# Substitutions in a minibinder against an Acinetobacter DJ-1/PfpI family protein

Target, a DJ-1/PfpI family protein from Acinetobacter: MPKTIGLLIQNNICADDYFSISQALSEAGHRLCHLSACPQTTSYRLHNSHIKIDAHLHEIKLHALDSLLLFNDNPHPQVHSFVQCIANAYKPIFSLSYATPILVAAQVAHGRRLTADPQYRGMLQAAHAVYLNQAVVNDHNLYISQQSPTALAEFLHTMLKVLHSA

Starting binder: SVKTELDEELPSKEAAKELFDFIKKEADKVAFEYEYEDEDGKVSYFLLFKKDGIRYLLMAKGKDGEISAILQSFDIDN

This is the structural model for those sequences.
């Protein structure tokens, strides 16, 4: 059953992650919704391509999305509020290795089993998350997190399994 | 599950392109192909493909003299 995945687009996303994940989701029959927190931004340049923004966070309705993918950390308070709304709606949140601090800032990491780049272990533990030293952690099909960019294939595999069972 | 099928270092971007060209010929279907080289000569090459019902991700990253190439396989249950 096709799902709609919100992809939070920003200047510092890894092109390898974006192109691999977006193409795998599309090939599996899912729909992508490119989101931006930045008002007036209509596209982002990523290498030799442009990513067209489909909606901004202030205008998108939560029911339009089945899940959310976070590529990197983001300090914007509107992003933290939006992530909290998605989490409170019990929709899956997929976090790449450097994106996990958003979960702390959004105050949704408490009690969750998570992984991230090892530099964030202390931050997650201080936020009362359970840090697991694993390539990918799936916490009840609600929080899927990645430890390292080298776990991209395992992260993709887990994303597709979670979306299939949702 | 995910399995690493190949993990090696390639001497040049030309060697990486040869590997990718060979794999593309052997694949049953290429779902996605991506090639990028930054201003410092660091390459990022990706190939998402299927062969014999199995999905693969081939990645090559680095500069001439030290390009890491990794091939991983995984099944998708949909």
């Amino acid at each position: 059953m096709p799902k709609t995945i919100g992809l939070l687009i920003q200047n510092n996303i890894c092109a390898d992650d974006y192109f691999s994940i977006s193409q795998a989701l599309s090939e599996a029959g899912h729909r992508l919704c490119h989101l931006s927190a930045c008002p007036q931004t209509t596209s982002y340049r990523l290498h030799n391509s442009h990513i067209k923004i489909d909606a901004h966070l202030h205008e998108i309705k939560l029911h339009a999305l089945d899940s959310l993918l976070l590529f990197n950390d983001n300090p914007h308070p509107q992003v933290h509020s939006f992530v909290q709304c998605i989490a409170n709606a019990y929709k899956p949140i997929f976090s790449l290795s450097y994106a996990t601090p958003i979960l702390v800032a959004a105050q949704v990491a408490h009690g969750r089993r998570l992984t991230a780049d090892p530099q964030y272990r202390g931050m997650l533990q201080a936020a009362h998350a359970v840090y697991l030293n694993q390539a990918v952690v799936n916490d009840h099909n609600l929080y899927i997190s990645q430890q390292s960019p080298t776990a991209l294939a395992e992260f993709l595999h887990t994303m597709l399994k979670v979306l299939h069972s949702a | 599950s995910v399995k690493t099928e190949l993990d090696e270092e390639l001497p040049s971007k030309e060697a990486a392109k040869e590997l990718f060209d060979f794999i593309k010929k052997e694949a049953d279907k290429v779902a996605f192909e991506y090639e990028y080289e930054d201003e410092d000569g660091k390459v990022s090459y990706f190939l998402l493909f299927k062969k014999d019902g199995i999905r693969y991700l081939l990645m090559a990253k680095g500069k001439d003299g030290e390009i890491s190439a990794i091939l991983q396989s995984f099944d998708i249950d949909n």

Nothing here was measured experimentally; all structures and binding effects were computational predictions.

## A31L

The predicted effect of A31L on binding, judged against the starting design, was a reduction. The binder found no reliable placement with either alanine or leucine at this strand 2 position, so contacts could not explain the drop.

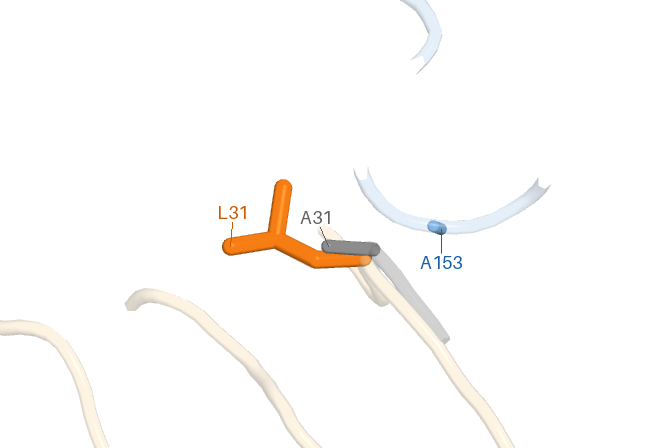
A31L near target A153, with the old binder overlaid on the new pose, the old side chain gray, the new one orange and target residues blue. In every panel, a dashed line is a polar contact in that particular model; some don't hold up in repeat predictions, and the text doesn't count them.

## F32G

The binder was altered by F32G, and its modelled grip tightened greatly. It now settled into a defined position, with G32 on strand 2 just grazing target Q23. Glycine has no side chain to offer, so removing the ring probably relieved an obstruction. This candidate became the running best.

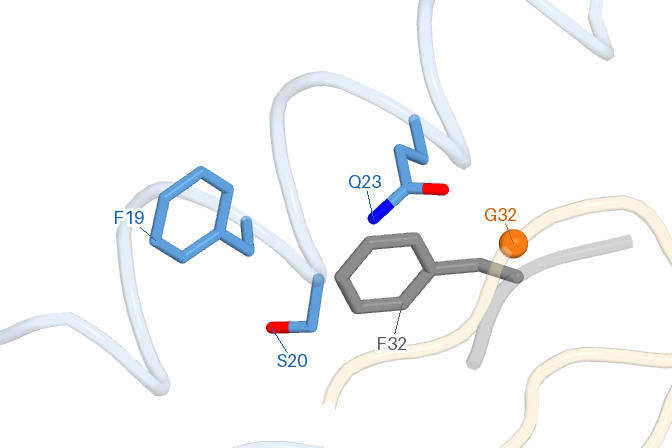
F32G beside target F19, S20 and Q23.

## F74W

When the binder carried F74W, its predicted affinity fell. On strand 5, F74 had rested against target L156 and H157. Tryptophan kept both and also reached A153, so the contacts gave no clear reason for the loss.

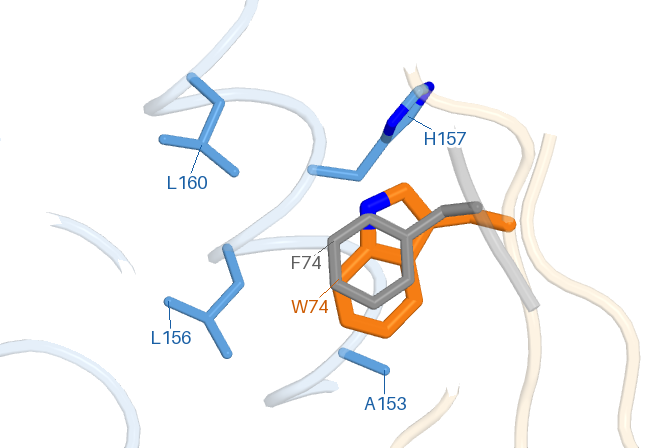
F74W with target A153, L156, H157 and L160.

## S44N/F46A

With S44N/F46A, computed binding was severely compromised. On strand 3, S44 had hydrogen-bonded to target D16 while F46 lay against target F19 and S20. Afterwards, no dependable binding mode remained. Lengthening the polar side chain, removing the ring, or both could have been responsible.

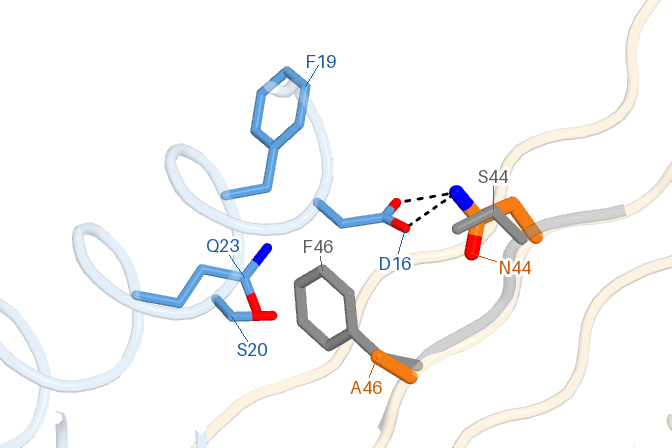
S44N/F46A with target D16, F19, S20 and Q23.

## Y36H

With Y36H in place, the binder was predicted to bind worse. Histidine preserved this strand 2 position's packing against target H47 and added a hydrogen bond to it, but binder M59 lost contact with target D16. The new bond apparently did not make up for what was given away.

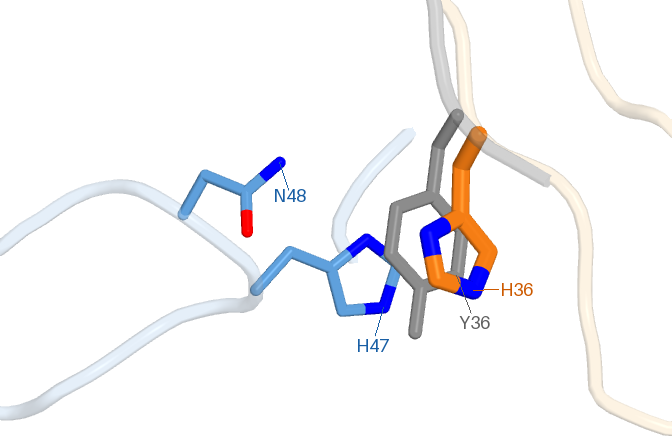
Y36H near target H47 and N48.

## Y36M/F74W

For Y36M/F74W, expected binding was weaker than the running best's. M36 still met target H47, while W74 touched target A153 and H157 but left L156. Binder Y34 lost its hydrogen bond to H47, and binder M59 came away from target D16 and L152, suggesting a disturbance beyond the substituted sites.

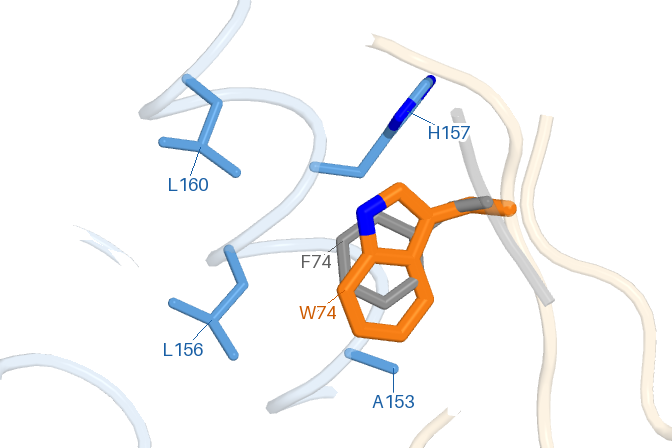
F74W among target A153, L156, H157 and L160.

## Y36M/R55Y

The computed effect of Y36M/R55Y was a reduction in binding. M36 reached target A15 as well as H47. On strand 4, R55's salt bridge to target E27 gave way to a tyrosine hydrogen bond and packing. Binder Y34 also switched from target H47 to D16, and binder V2 left target E154. Neither substitution could be blamed alone.

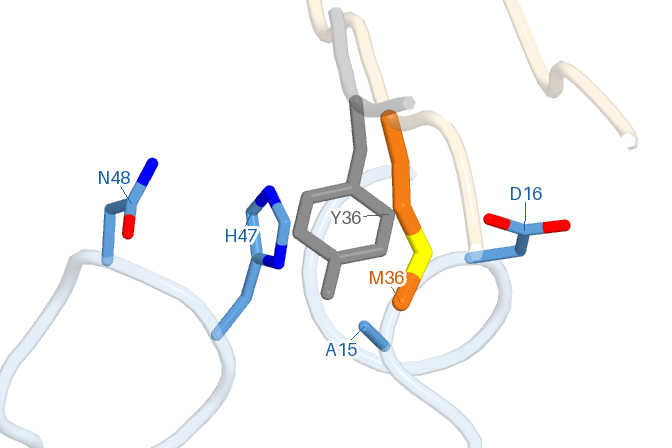
Y36M with target A15, D16, H47 and N48.

## F46I/F74W

The binder was altered by F46I/F74W, and its predicted grip loosened sharply. The phenylalanines had covered target F19 and S20 on one helix and L156 and H157 on another. With both replaced, the binder could not be placed reliably, perhaps because two supports were disturbed at once.

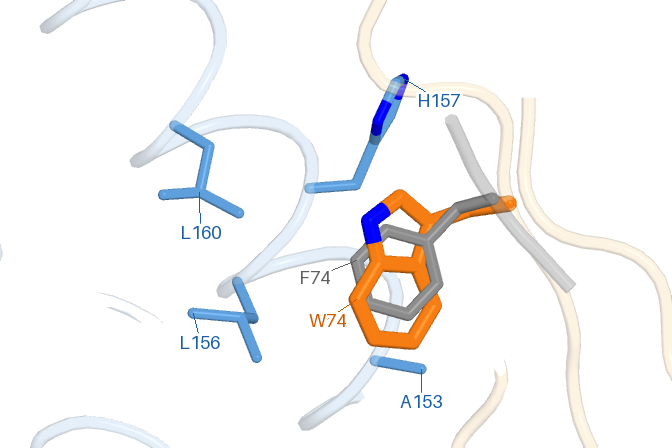
F74W beside target A153, L156, H157 and L160.

## Y36M/F46I

When the binder carried Y36M/F46I, its modelled affinity fell. M36 stayed against target H47, while I46 met target D16 instead of F19 and S20. Binder Y34 also moved against D16 and lost its hydrogen bond to H47, and binder M59 left D16. That rearrangement may have been the cost.

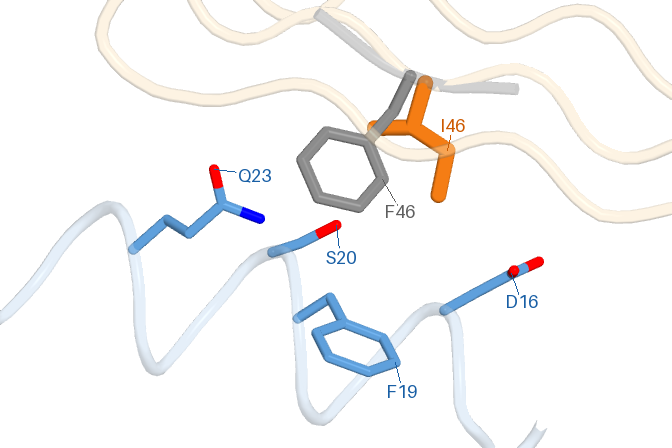
F46I with target D16, F19, S20 and Q23.

## F46I/M59R

With F46I/M59R, predicted binding improved. I46 again traded target F19 and S20 for D16. On strand 4, M59 had only packed against target D16 and L152, whereas arginine formed a salt bridge with D16 and still lay along L152. Binder L48 also gained contact with target S20.

Arginine's charged tip and long aliphatic stem plausibly suited an acid beside a leucine, although M59R was never tried alone. Both substitutions joined F32G in the running best.

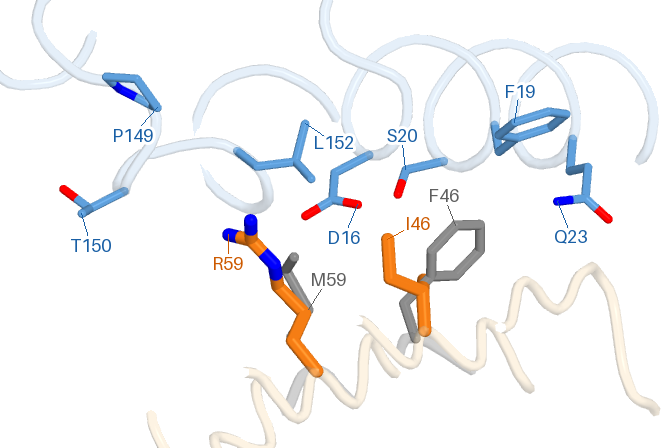
F46I/M59R with target D16, F19, S20, Q23, P149, T150 and L152.

## A31V

With A31V in place, the binder was predicted to bind about the same. Valine leaned on target E27 just as alanine had, finding no new partner for its extra bulk, and binder L48 lost target S20. The running best was unchanged.

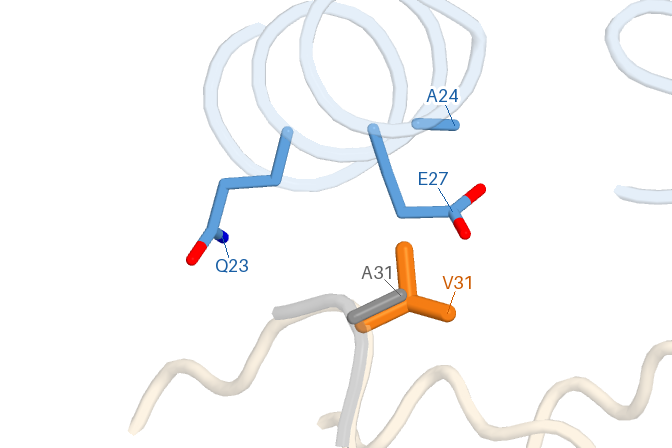
A31V near target Q23, A24 and E27.

## A31V/R55Y

For A31V/R55Y, expected binding was stronger than the running best's. V31 now reached target Q23 as well as E27. R55 had only brushed E27 in this background, whereas tyrosine packed against target L160, as binder F74 now did too. Binder E33 lost its backbone hydrogen bond to Q23, and binder L48 left target S20.

Since A31V alone had been neutral, adding Y55 made the difference, possibly in cooperation with valine. Exchanging a little-used charge for hydrophobic packing was a likely reason. This candidate became the running best.

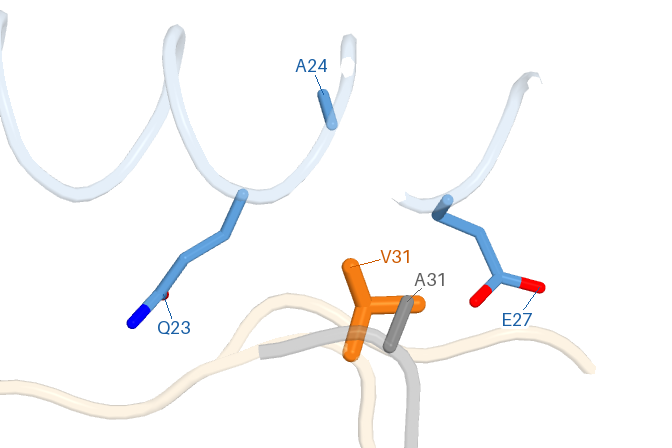
A31V with target Q23, A24 and E27.

## Y55L/I76E

Judged against the running best, the predicted effect of Y55L/I76E was a reduction in binding. The shorter L55 scarcely reached target L160. Loop residue I76 had lain against target L160 and K161, but glutamate held no lasting contact, even with that lysine. Uncovering L160 probably hurt.

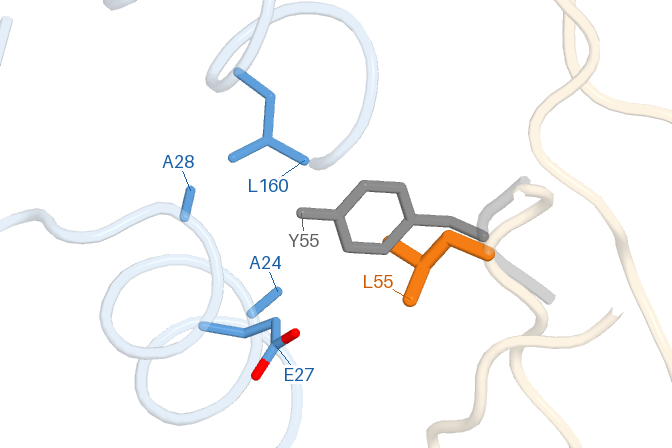
Y55L with target A24, E27, A28 and L160.

## L48N/F74L

The binder was altered by L48N/F74L, and its modelled grip stayed about as it was. On strand 3, position 48 exchanged packing against target A24 for a hydrogen bond to Q23. L74 retained target L156 and H157 but not L160. Binder Y55 shifted from L160 to A24, and binder S1 gained a backbone hydrogen bond to H157. Gains and losses seemed to cancel, and the pair was not kept.

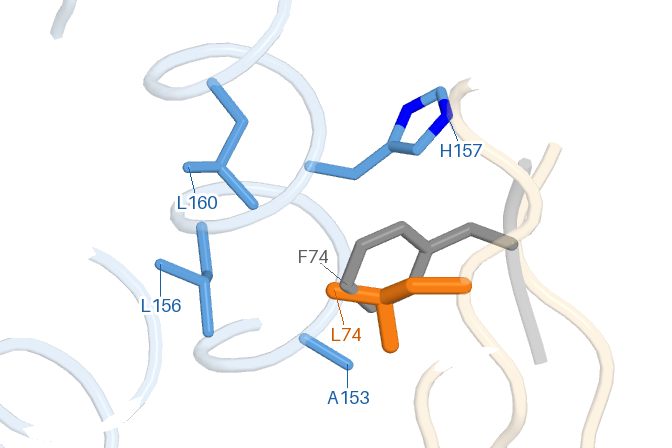
F74L beside target A153, L156, H157 and L160.

## I46F

When the binder carried the reversion I46F, its predicted affinity fell steeply. The ring left target D16 and returned to F19 and S20, while binder K29 and K50 lost their packing against target E27 and binder V31 left target Q23. Phenylalanine had served in an earlier running best, so its cost seemed to depend on the surrounding substitutions.

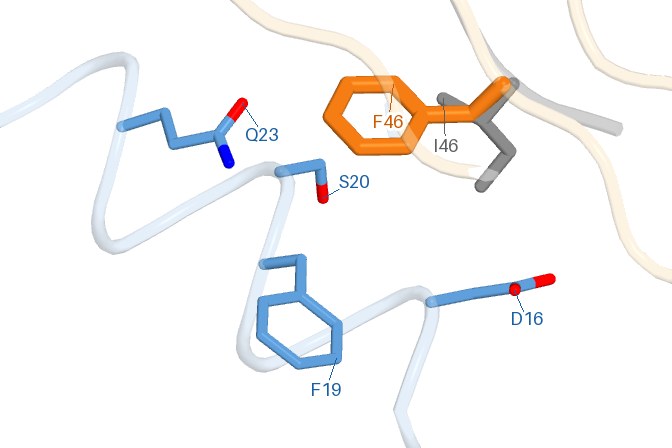
I46F with target D16, F19, S20 and Q23.

## G32Y/D75T

With G32Y/D75T, computed binding was badly compromised. Y32 pressed against target F19 and Q23, and loop residue T75 made a backbone hydrogen bond to target H157, which aspartate had only skimmed. However, binder K29, V31 and Y34 lost packing against target E27, Q23 and A15, respectively. That fitted the idea that a ring at 32 obstructs strand 2, though D75T could have contributed.

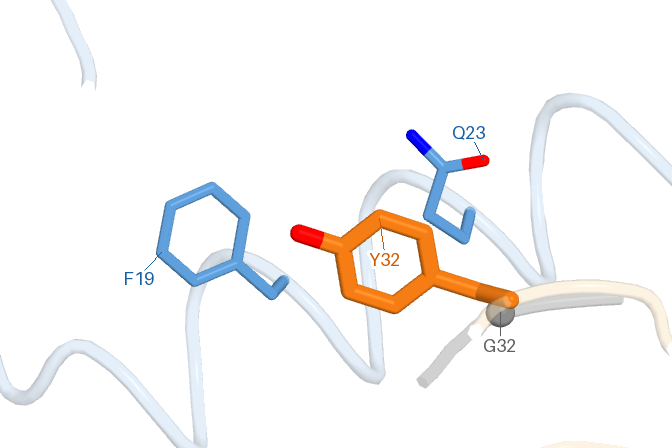
G32Y beside target F19 and Q23.

## V31T

With V31T in place, the binder was predicted to bind far worse. Threonine kept target E27 but lost Q23, and binder K50, Y55 and I76 lost packing against target E27, L160 and K161, respectively. Threonine resembles valine with a hydroxyl replacing a methyl, so polarity was a likelier problem than size.

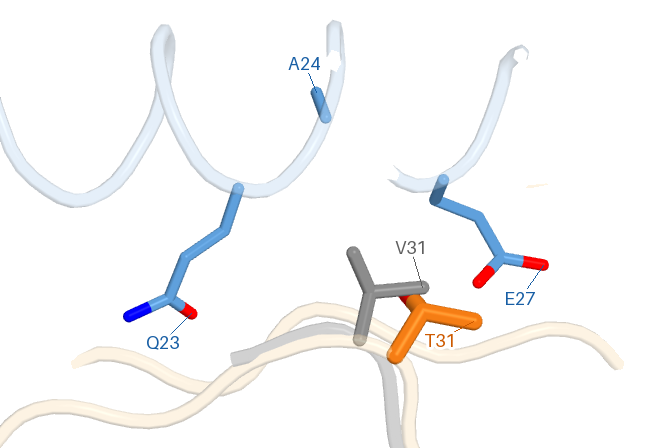
V31T near target Q23, A24 and E27.

## E39D/I46Y

For E39D/I46Y, expected binding was weaker than the running best's. Loop position 39 had no persistent target partner either way. Y46 left target D16, packed against F19 and S20, and hydrogen-bonded to their backbone and to target Q23. These added contacts did not explain the decline, but it echoed I46F.

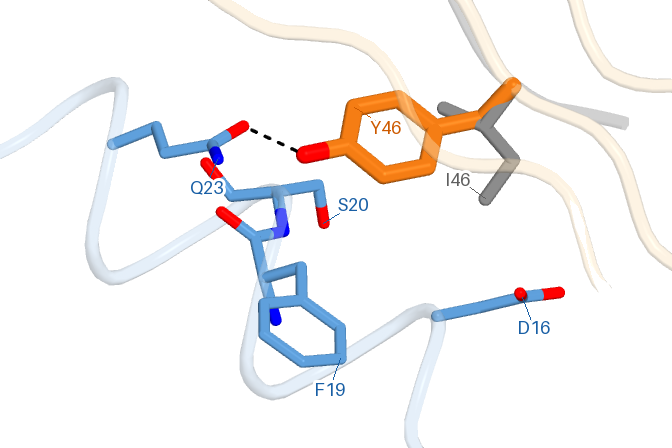
I46Y with target D16, F19, S20 and Q23.

## The final design and what this target wants

The best design overall carried A31V/F32G/F46I/R55Y/M59R. It had a confidently modelled interface and was predicted to bind far better than the start.

Final binder: SVKTELDEELPSKEAAKELFDFIKKEADKVVGEYEYEDEDGKVSYILLFKKDGIYYLLRAKGKDGEISAILQSFDIDN

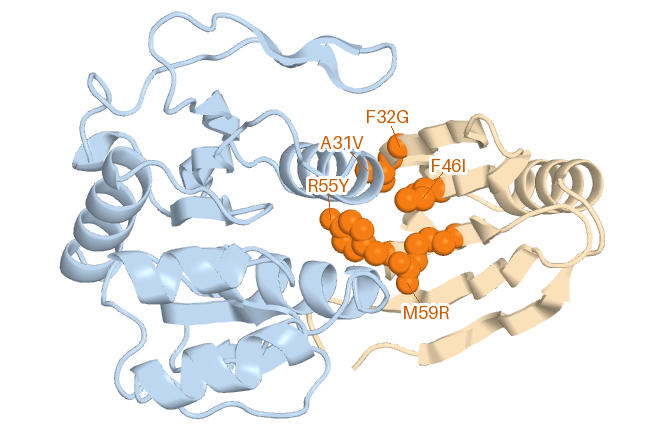
The whole final complex, with the target pale blue, the binder pale orange and side chains that differ from the start as orange spheres.

The predictions favored binder strands lying across the target's helices, with glycine at 32, a small nonpolar residue at 31, and isoleucine at 46 alongside R59. Target acids were met by polar partners: binder S44 and K61 at D16, and binder K29 and K50 at E27. In the final model, K61 held the D16 salt bridge, while R59 hydrogen-bonded to the backbone of target P149 and lay against L152.

They also favored binder tyrosines 34 and 36 at target H47, and hydrophobic cover from binder Y55, L57, F74 and I76 along the target helix from L152 to K161. They disfavored tryptophan at 74, histidine at 36, threonine at 31, a ring at 32 and, in the final background, a ring at 46. Extra local contacts often accompanied weaker predicted binding, so the side chains to prefer were those that suited the interface as a whole.